Student: How does a small protein grip a surface where greasy strand residues lie between arginines and acidic side chains? That is the problem posed by this DUF192 domain-containing protein from Sphingomicrobium.

The target sequence is: MVSHLAFALALLVQDAPTYLGGDQRWAAFRTNDGRCEARGRAWRVLPDSQQERQPMMRFIFEAGENPYVHINMRRLLPTQARVMLVIDDVPFVLEGTGRNAYSGDAQAIDIMEALRSATKMRVTARDRTGTRFTDYYPLGGVPAAIDAAAAGCAD

The starting minibinder, 64 residues long, is: MMTNEELIEEAKELARKVLLSLDDDLSESELEKMVEFMVKNGIKTKGEDNLDKVVEVFRKIEAD

Here is the predicted structure of the unmutated complex.
Amino acid sequence: MVSHLAFALALLVQDAPTYLGGDQRWAAFRTNDGRCEARGRAWRVLPDSQQERQPMMRFIFEAGENPYVHINMRRLLPTQARVMLVIDDVPFVLEGTGRNAYSGDAQAIDIMEALRSATKMRVTARDRTGTRFTDYYPLGGVPAAIDAAAAGCAD
Amino acid sequence: MMTNEELIEEAKELARKVLLSLDDDLSESELEKMVEFMVKNGIKTKGEDNLDKVVEVFRKIEAD
């Protein structure tokens, strides 16, 4: 038997994620659905009216699950697209569709390891017209945010 | 049947095609480094005894 008070409390918890920490341009959160995320925006920051298109990267942790990377892309991708994530000249090819790119099996672990000492990161893909686009990401604070998100959902 | 050296060279050629299809402004020096990393990571993922599987994965990526 779920009371109206228990139901109302659950709705209040869903209003905003819980801040877990941050450094510079990276921040970590616990979401209402039990995941923890380290989030970073690309150097290119779009106007508020275009925030759906804001290029943004997340490292996502959930207890009992392998971590993964999600990237919100600035332009629409073809249905089955390849997205190149380059960290200090180390390429990772991710799968993309629409505005989303995702890491593959265990790829996020290698990506996070590359980021520990990295100085450069960019994301490159081709949009639906075949035109290449690239977004560069700041790296200041990324290890701290990843560590906070990982610790937040370590159980 | 291909030798391990032939399989590695096939994987490098496929990786080169994939990388250039995504970014045609890569210099030869950048491209060589990226190809080596991509093949090394494929081998790490599939195992040294499964070079044919590495090539198979890269063929799928290249065909997309």

Tutor: We can weigh shape, charge and hydrogen bonding through a ranked series of variants, each step comparing one replacement in the binder with the working design, the best so far. All structures and binding outcomes here are computed, with none measured in a lab.

Student: Is binding to the target enhanced by Thr45 to Gln?

Tutor: Yes, it is predicted to be enhanced, and Gln45 joins the working design. Thr45, on helix 2, has no steady contact with the target. The longer glutamine reaches the backbone of target Asp105 and forms a hydrogen bond, a plausible source of the gain. Binder Lys33 also settles against target Asp89, and binder Met34 against target Met84.

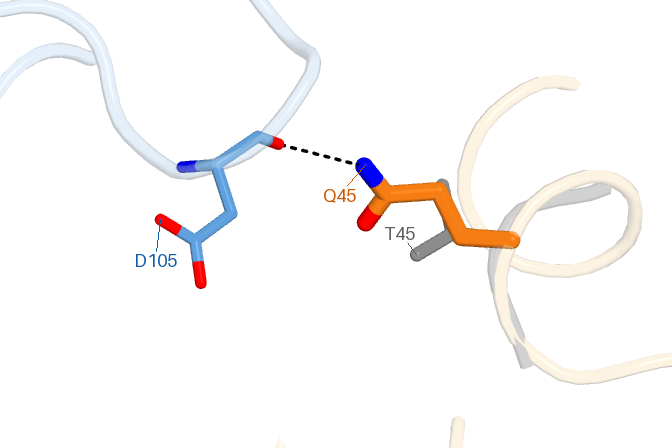
Thr45 to Gln is shown near target Asp105, with the old side chain gray, the new one orange and target residues blue. These views use one predicted model apiece and draw its polar contacts as dashes; a bond that most other predictions lack is treated as absent in the text.

Student: Might the Phe37 to Val variant be expected to bind more poorly?

Tutor: Yes, poorer binding is expected, so Phe37 stays. From helix 2, its ring rests on target Asp89 and Val90. Valine touches Val90 and Pro91 instead, and binder Met34 leaves target Met84. Losing the reach to Asp89 may be part of the cost.

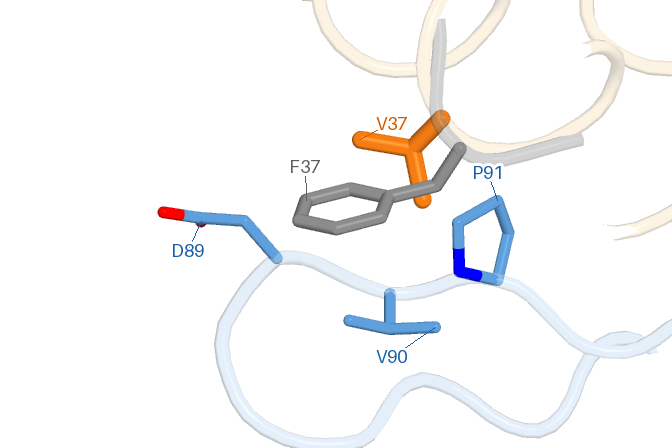
Phe37 to Val is shown with target Asp89, Val90 and Pro91.

Student: Suppose someone changes Asp23 to Trp. Would that be an upgrade?

Tutor: No, a large predicted downgrade. Asp23, in the loop after helix 1, lies against target Met84 and Arg132 and forms salt bridges with Arg122 and Arg132. The tryptophan variant cannot be placed reliably on the target, so blaming the lost charge or added bulk is only an inference.

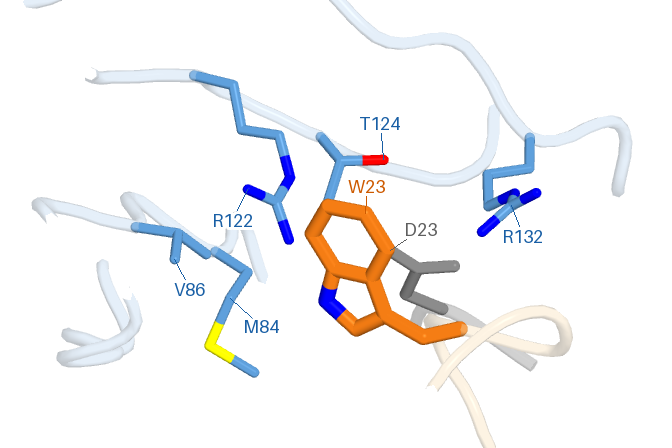
Asp23 to Trp is shown with target Met84, Val86, Arg122, Thr124 and Arg132.

Student: Briefly: Asp23 to Ser and binding?

Tutor: It greatly impairs predicted binding, again leaving no dependable arrangement of the complex. Serine is small, so bulk cannot explain both results. It probably gives up the arginine pairings while offering little in return.

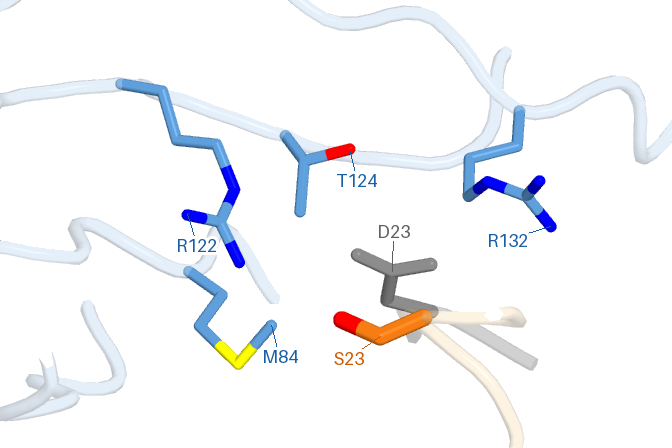
Asp23 to Ser is shown with target Met84, Arg122, Thr124 and Arg132.

Student: Is Asp23 to Tyr likely to be harmful?

Tutor: No, it is predicted to be about neutral, and the working design keeps Asp23. Tyrosine loses the salt bridges but lies across target Met84, Val86, Arg122 and Thr124, hydrogen bonding to the last. Its neighbours trade contacts too: binder Leu22 gains target Thr124 and Arg126 but leaves Arg82, and binder Asp24 parts from Arg126. The new contacts seem to offset the lost ones.

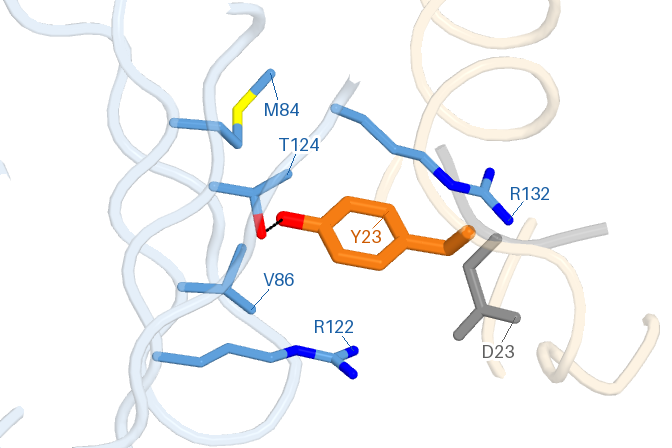
Asp23 to Tyr is shown with target Met84, Val86, Arg122, Thr124 and Arg132, the old binder laid onto the new pose.

Student: Is binding enhanced by Asp24 to Thr?

Tutor: No, it is predicted to be sharply diminished. Asp24, in the same loop, bridges target Arg126 and Arg132. Neutral threonine cannot form those ion pairs, which may be why the variant's placement becomes uncertain.

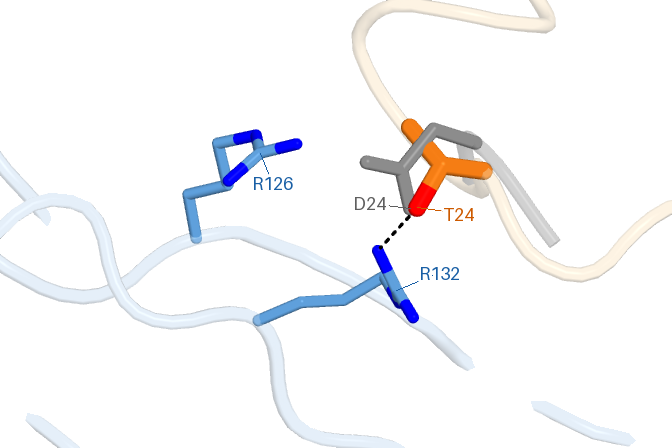
Asp24 to Thr is shown with target Arg126 and Arg132.

Student: Might Asp24 to Ala be expected to weaken binding?

Tutor: Yes, much poorer binding is expected, with no trustworthy geometry to inspect. Neither a hydroxyl nor a methyl group stands in for the carboxylate, suggesting that the two target arginines favor a negative charge here. Asp24 stays.

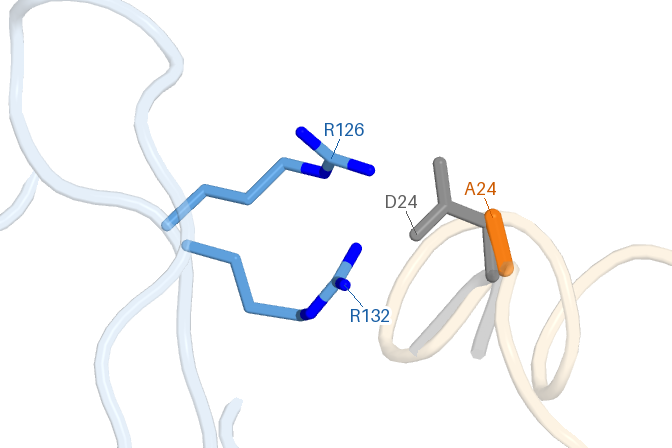
Asp24 to Ala is shown with target Arg126 and Arg132.

Student: Suppose someone changes Phe37 to Asn. Would that be an upgrade?

Tutor: Yes, a large predicted upgrade, and Asn37 is carried forward. It keeps the contact with target Val90 and hydrogen bonds to the backbone of Asp89, a residue the ring merely leans on. Binder Met38 gains target Pro91, although binder Asp23 loses target Met84 and Arg122. Since valine is also smaller yet fares worse, the amide's hydrogen bond is a likelier explanation than size.

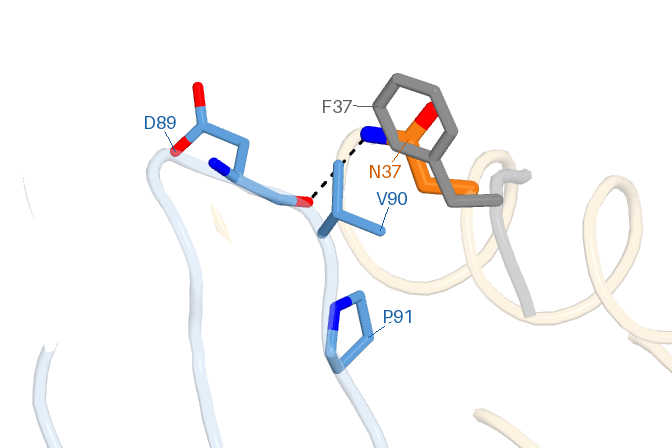
Phe37 to Asn is shown with target Asp89, Val90 and Pro91.

Student: Briefly: Leu22 to Asn and binding?

Tutor: It severely impairs modelled binding. Leu22, at the end of helix 1, nestles against target Arg82 and Met84. Asparagine keeps Met84 and gains a backbone hydrogen bond with target Arg132, but leaves Arg82. Among other shifts, binder Asp24 loses its bridge to target Arg126. A nonpolar side chain here may help seat the adjoining loop.

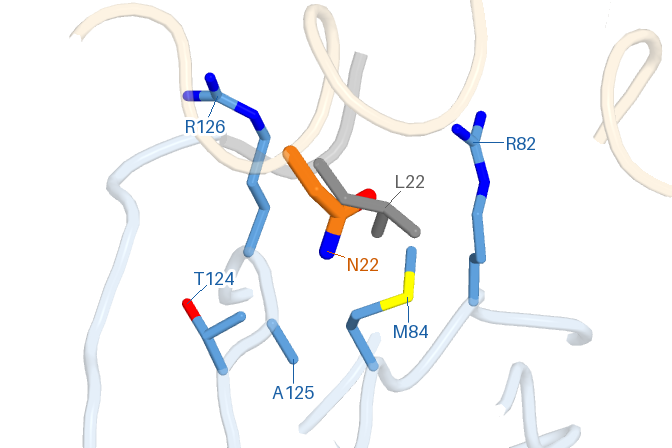
Leu22 to Asn is shown with target Arg82, Met84, Thr124, Ala125 and Arg126.

Student: With Asn37 now present, is Asp23 to Tyr likely to be harmful?

Tutor: Yes, it is predicted to be very harmful. Tyrosine gives up aspartate's hold on target Arg132 and again finds Met84, Val86 and Thr124, though not Arg122. Binder Asp24 loses its bridge to target Arg126, and this time binder Asp25 also loses its bridge to Arg132, perhaps tipping the balance. A replacement tolerated in one design can be costly in a close relative.

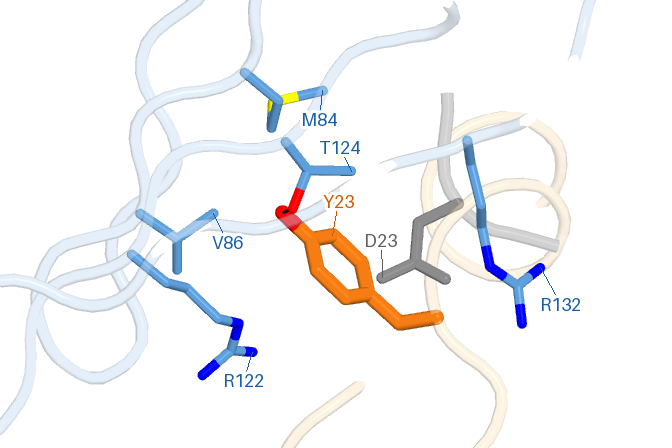
Asp23 to Tyr is shown with target Met84, Val86, Arg122, Thr124 and Arg132.

Student: Is binding enhanced by Asp23 to Arg?

Tutor: No, computed binding is greatly diminished, and Asp23 remains. The replacement puts a positive charge where aspartate pairs with target Arg132. Repulsion is a reasonable guess, but the complex is too uncertain to show it.

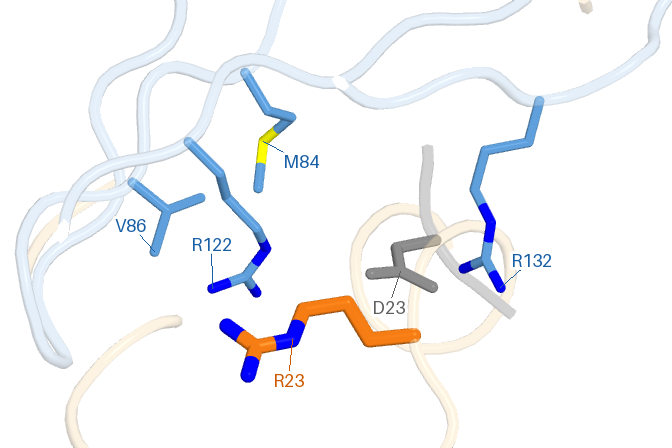
Asp23 to Arg is shown with target Met84, Val86, Arg122 and Arg132.

Student: Might the Ser21 to Lys variant be expected to bind more poorly?

Tutor: No, it is predicted to bind better, and Lys21 enters the working design. Ser21, on helix 1, hydrogen bonds to target Arg82 and, through its backbone, to Arg126. Lysine keeps only the backbone bond, and binder Ile61 loses its own backbone bond to Arg82. These contacts do not explain the gain.

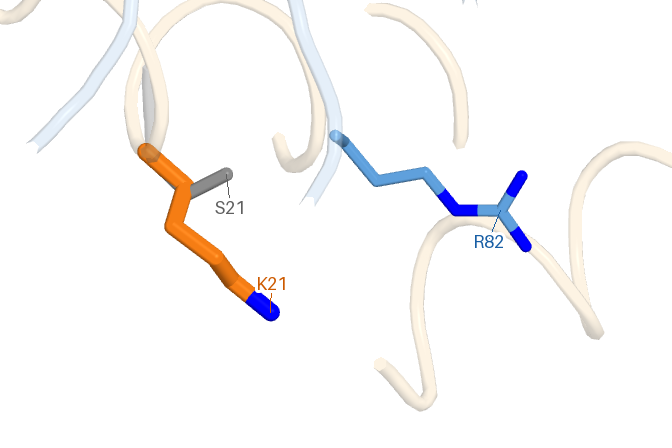
Ser21 to Lys is shown with target Arg82.

Student: Suppose someone changes Lys60 to Arg. Would that be an upgrade?

Tutor: No, more of a wash in the prediction, so Lys60 stays. This helix 3 lysine only grazes target Arg82. Arginine brings a like charge close to that residue, with no evident benefit or penalty.

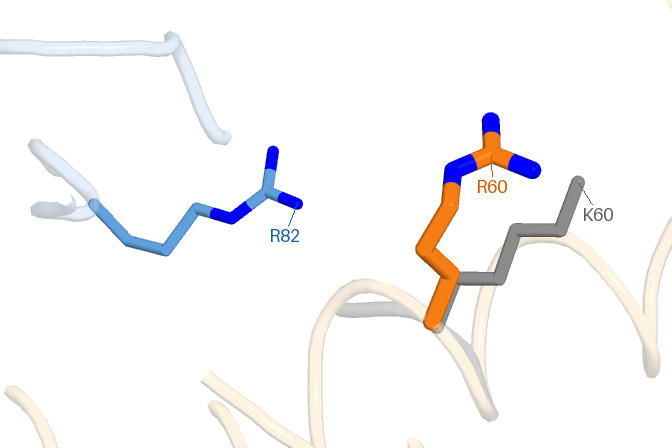
Lys60 to Arg is shown with target Arg82.

Student: Briefly: Leu22 to His and binding?

Tutor: It is expected to impair binding greatly, so Leu22 is kept. Leucine now contacts target Arg82, Met84 and Val93. Histidine retains only Met84 and adds a backbone hydrogen bond with target Thr124. Despite new contacts elsewhere, binder Asp23 and Asp24 lose their bridges to target Arg132 and Arg126, respectively. As with asparagine, a more polar residue seems to unsettle the acidic loop.

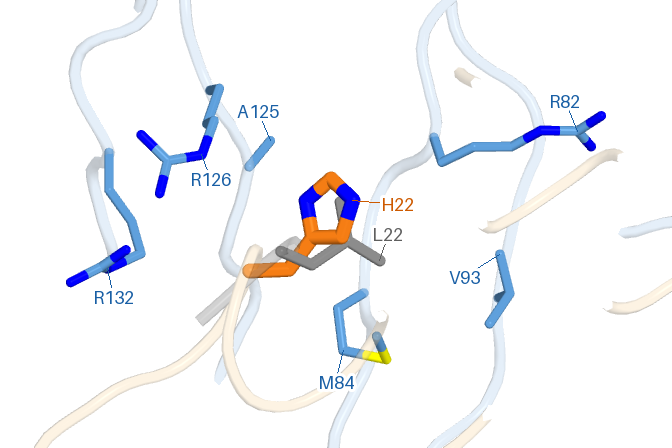
Leu22 to His is shown with target Arg82, Met84, Val93, Ala125, Arg126 and Arg132.

Student: Is Met34 to Asn likely to be harmful?

Tutor: Yes, the predicted harm is large, and Met34 stays. From helix 2, it spreads over target Met84, Val86, Asp89 and Pro91. The variant has no reliable docking position, probably because a short amide covers this mostly nonpolar patch poorly.

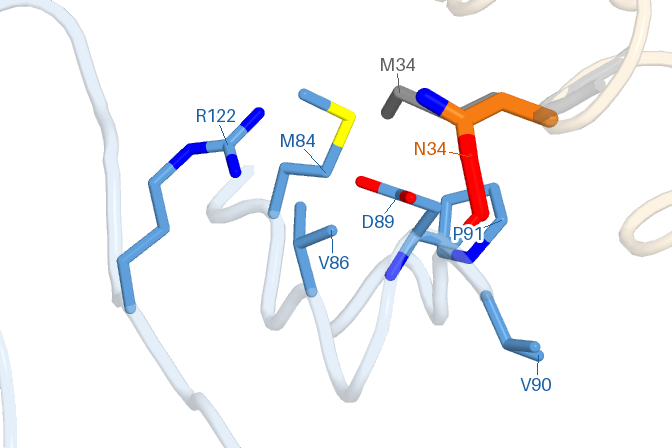
Met34 to Asn is shown with target Met84, Val86, Asp89, Val90, Pro91 and Arg122.

Student: Is binding enhanced by Lys44 to Leu?

Tutor: No, it is predicted to be greatly diminished, so Lys44 is retained. This helix 2 lysine forms salt bridges with Asp110 and Glu113 on a target helix. Leucine can pair with neither, which may explain why the binder's position becomes unclear.

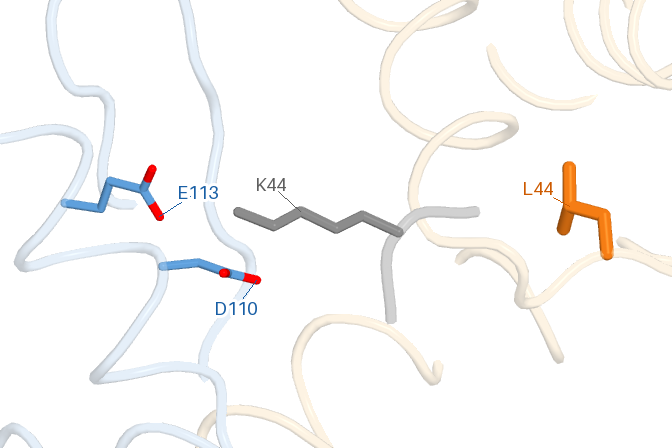
Lys44 to Leu is shown with target Asp110 and Glu113, the variant laid onto the earlier design's pose.

Student: Which design ranks best overall?

Tutor: The one combining Thr45 to Gln, Phe37 to Asn and Ser21 to Lys. Its predicted binding is far better than that of the start, and its interface is modelled with confidence.

Its sequence is: MMTNEELIEEAKELARKVLLKLDDDLSESELEKMVENMVKNGIKQKGEDNLDKVVEVFRKIEAD

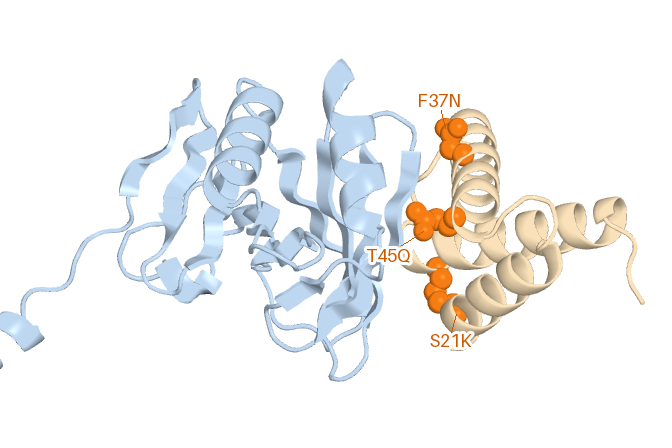
The whole final complex is shown with the target pale blue, the binder pale orange and the side chains that differ from the start as orange spheres.

Student: So what does this target want from a binder?

Tutor: The predictions favor a nonpolar centre flanked by matched charges. Binder Leu22 and Met34 cover the strand surface around target Met84. On one side, binder Asp23 and Asp24 meet target Arg122, Arg126 and Arg132; on the other, binder Lys44 meets target Asp110 and Glu113.

They also favor amides at binder positions 37 and 45. Asn37 bonds to the backbone of target Asp89, while Gln45 bonds to target Asp110 in the final model, in place of Asp105. Lysine is preferred to serine at binder position 21, for unclear reasons.

They argue against polar replacements at binder positions 22 and 34, valine at 37, and removing the charge at 23, 24 or 44. Tyrosine at 23 is tolerated alongside Phe37 but not Asn37, so a replacement needs judging in the design that will carry it.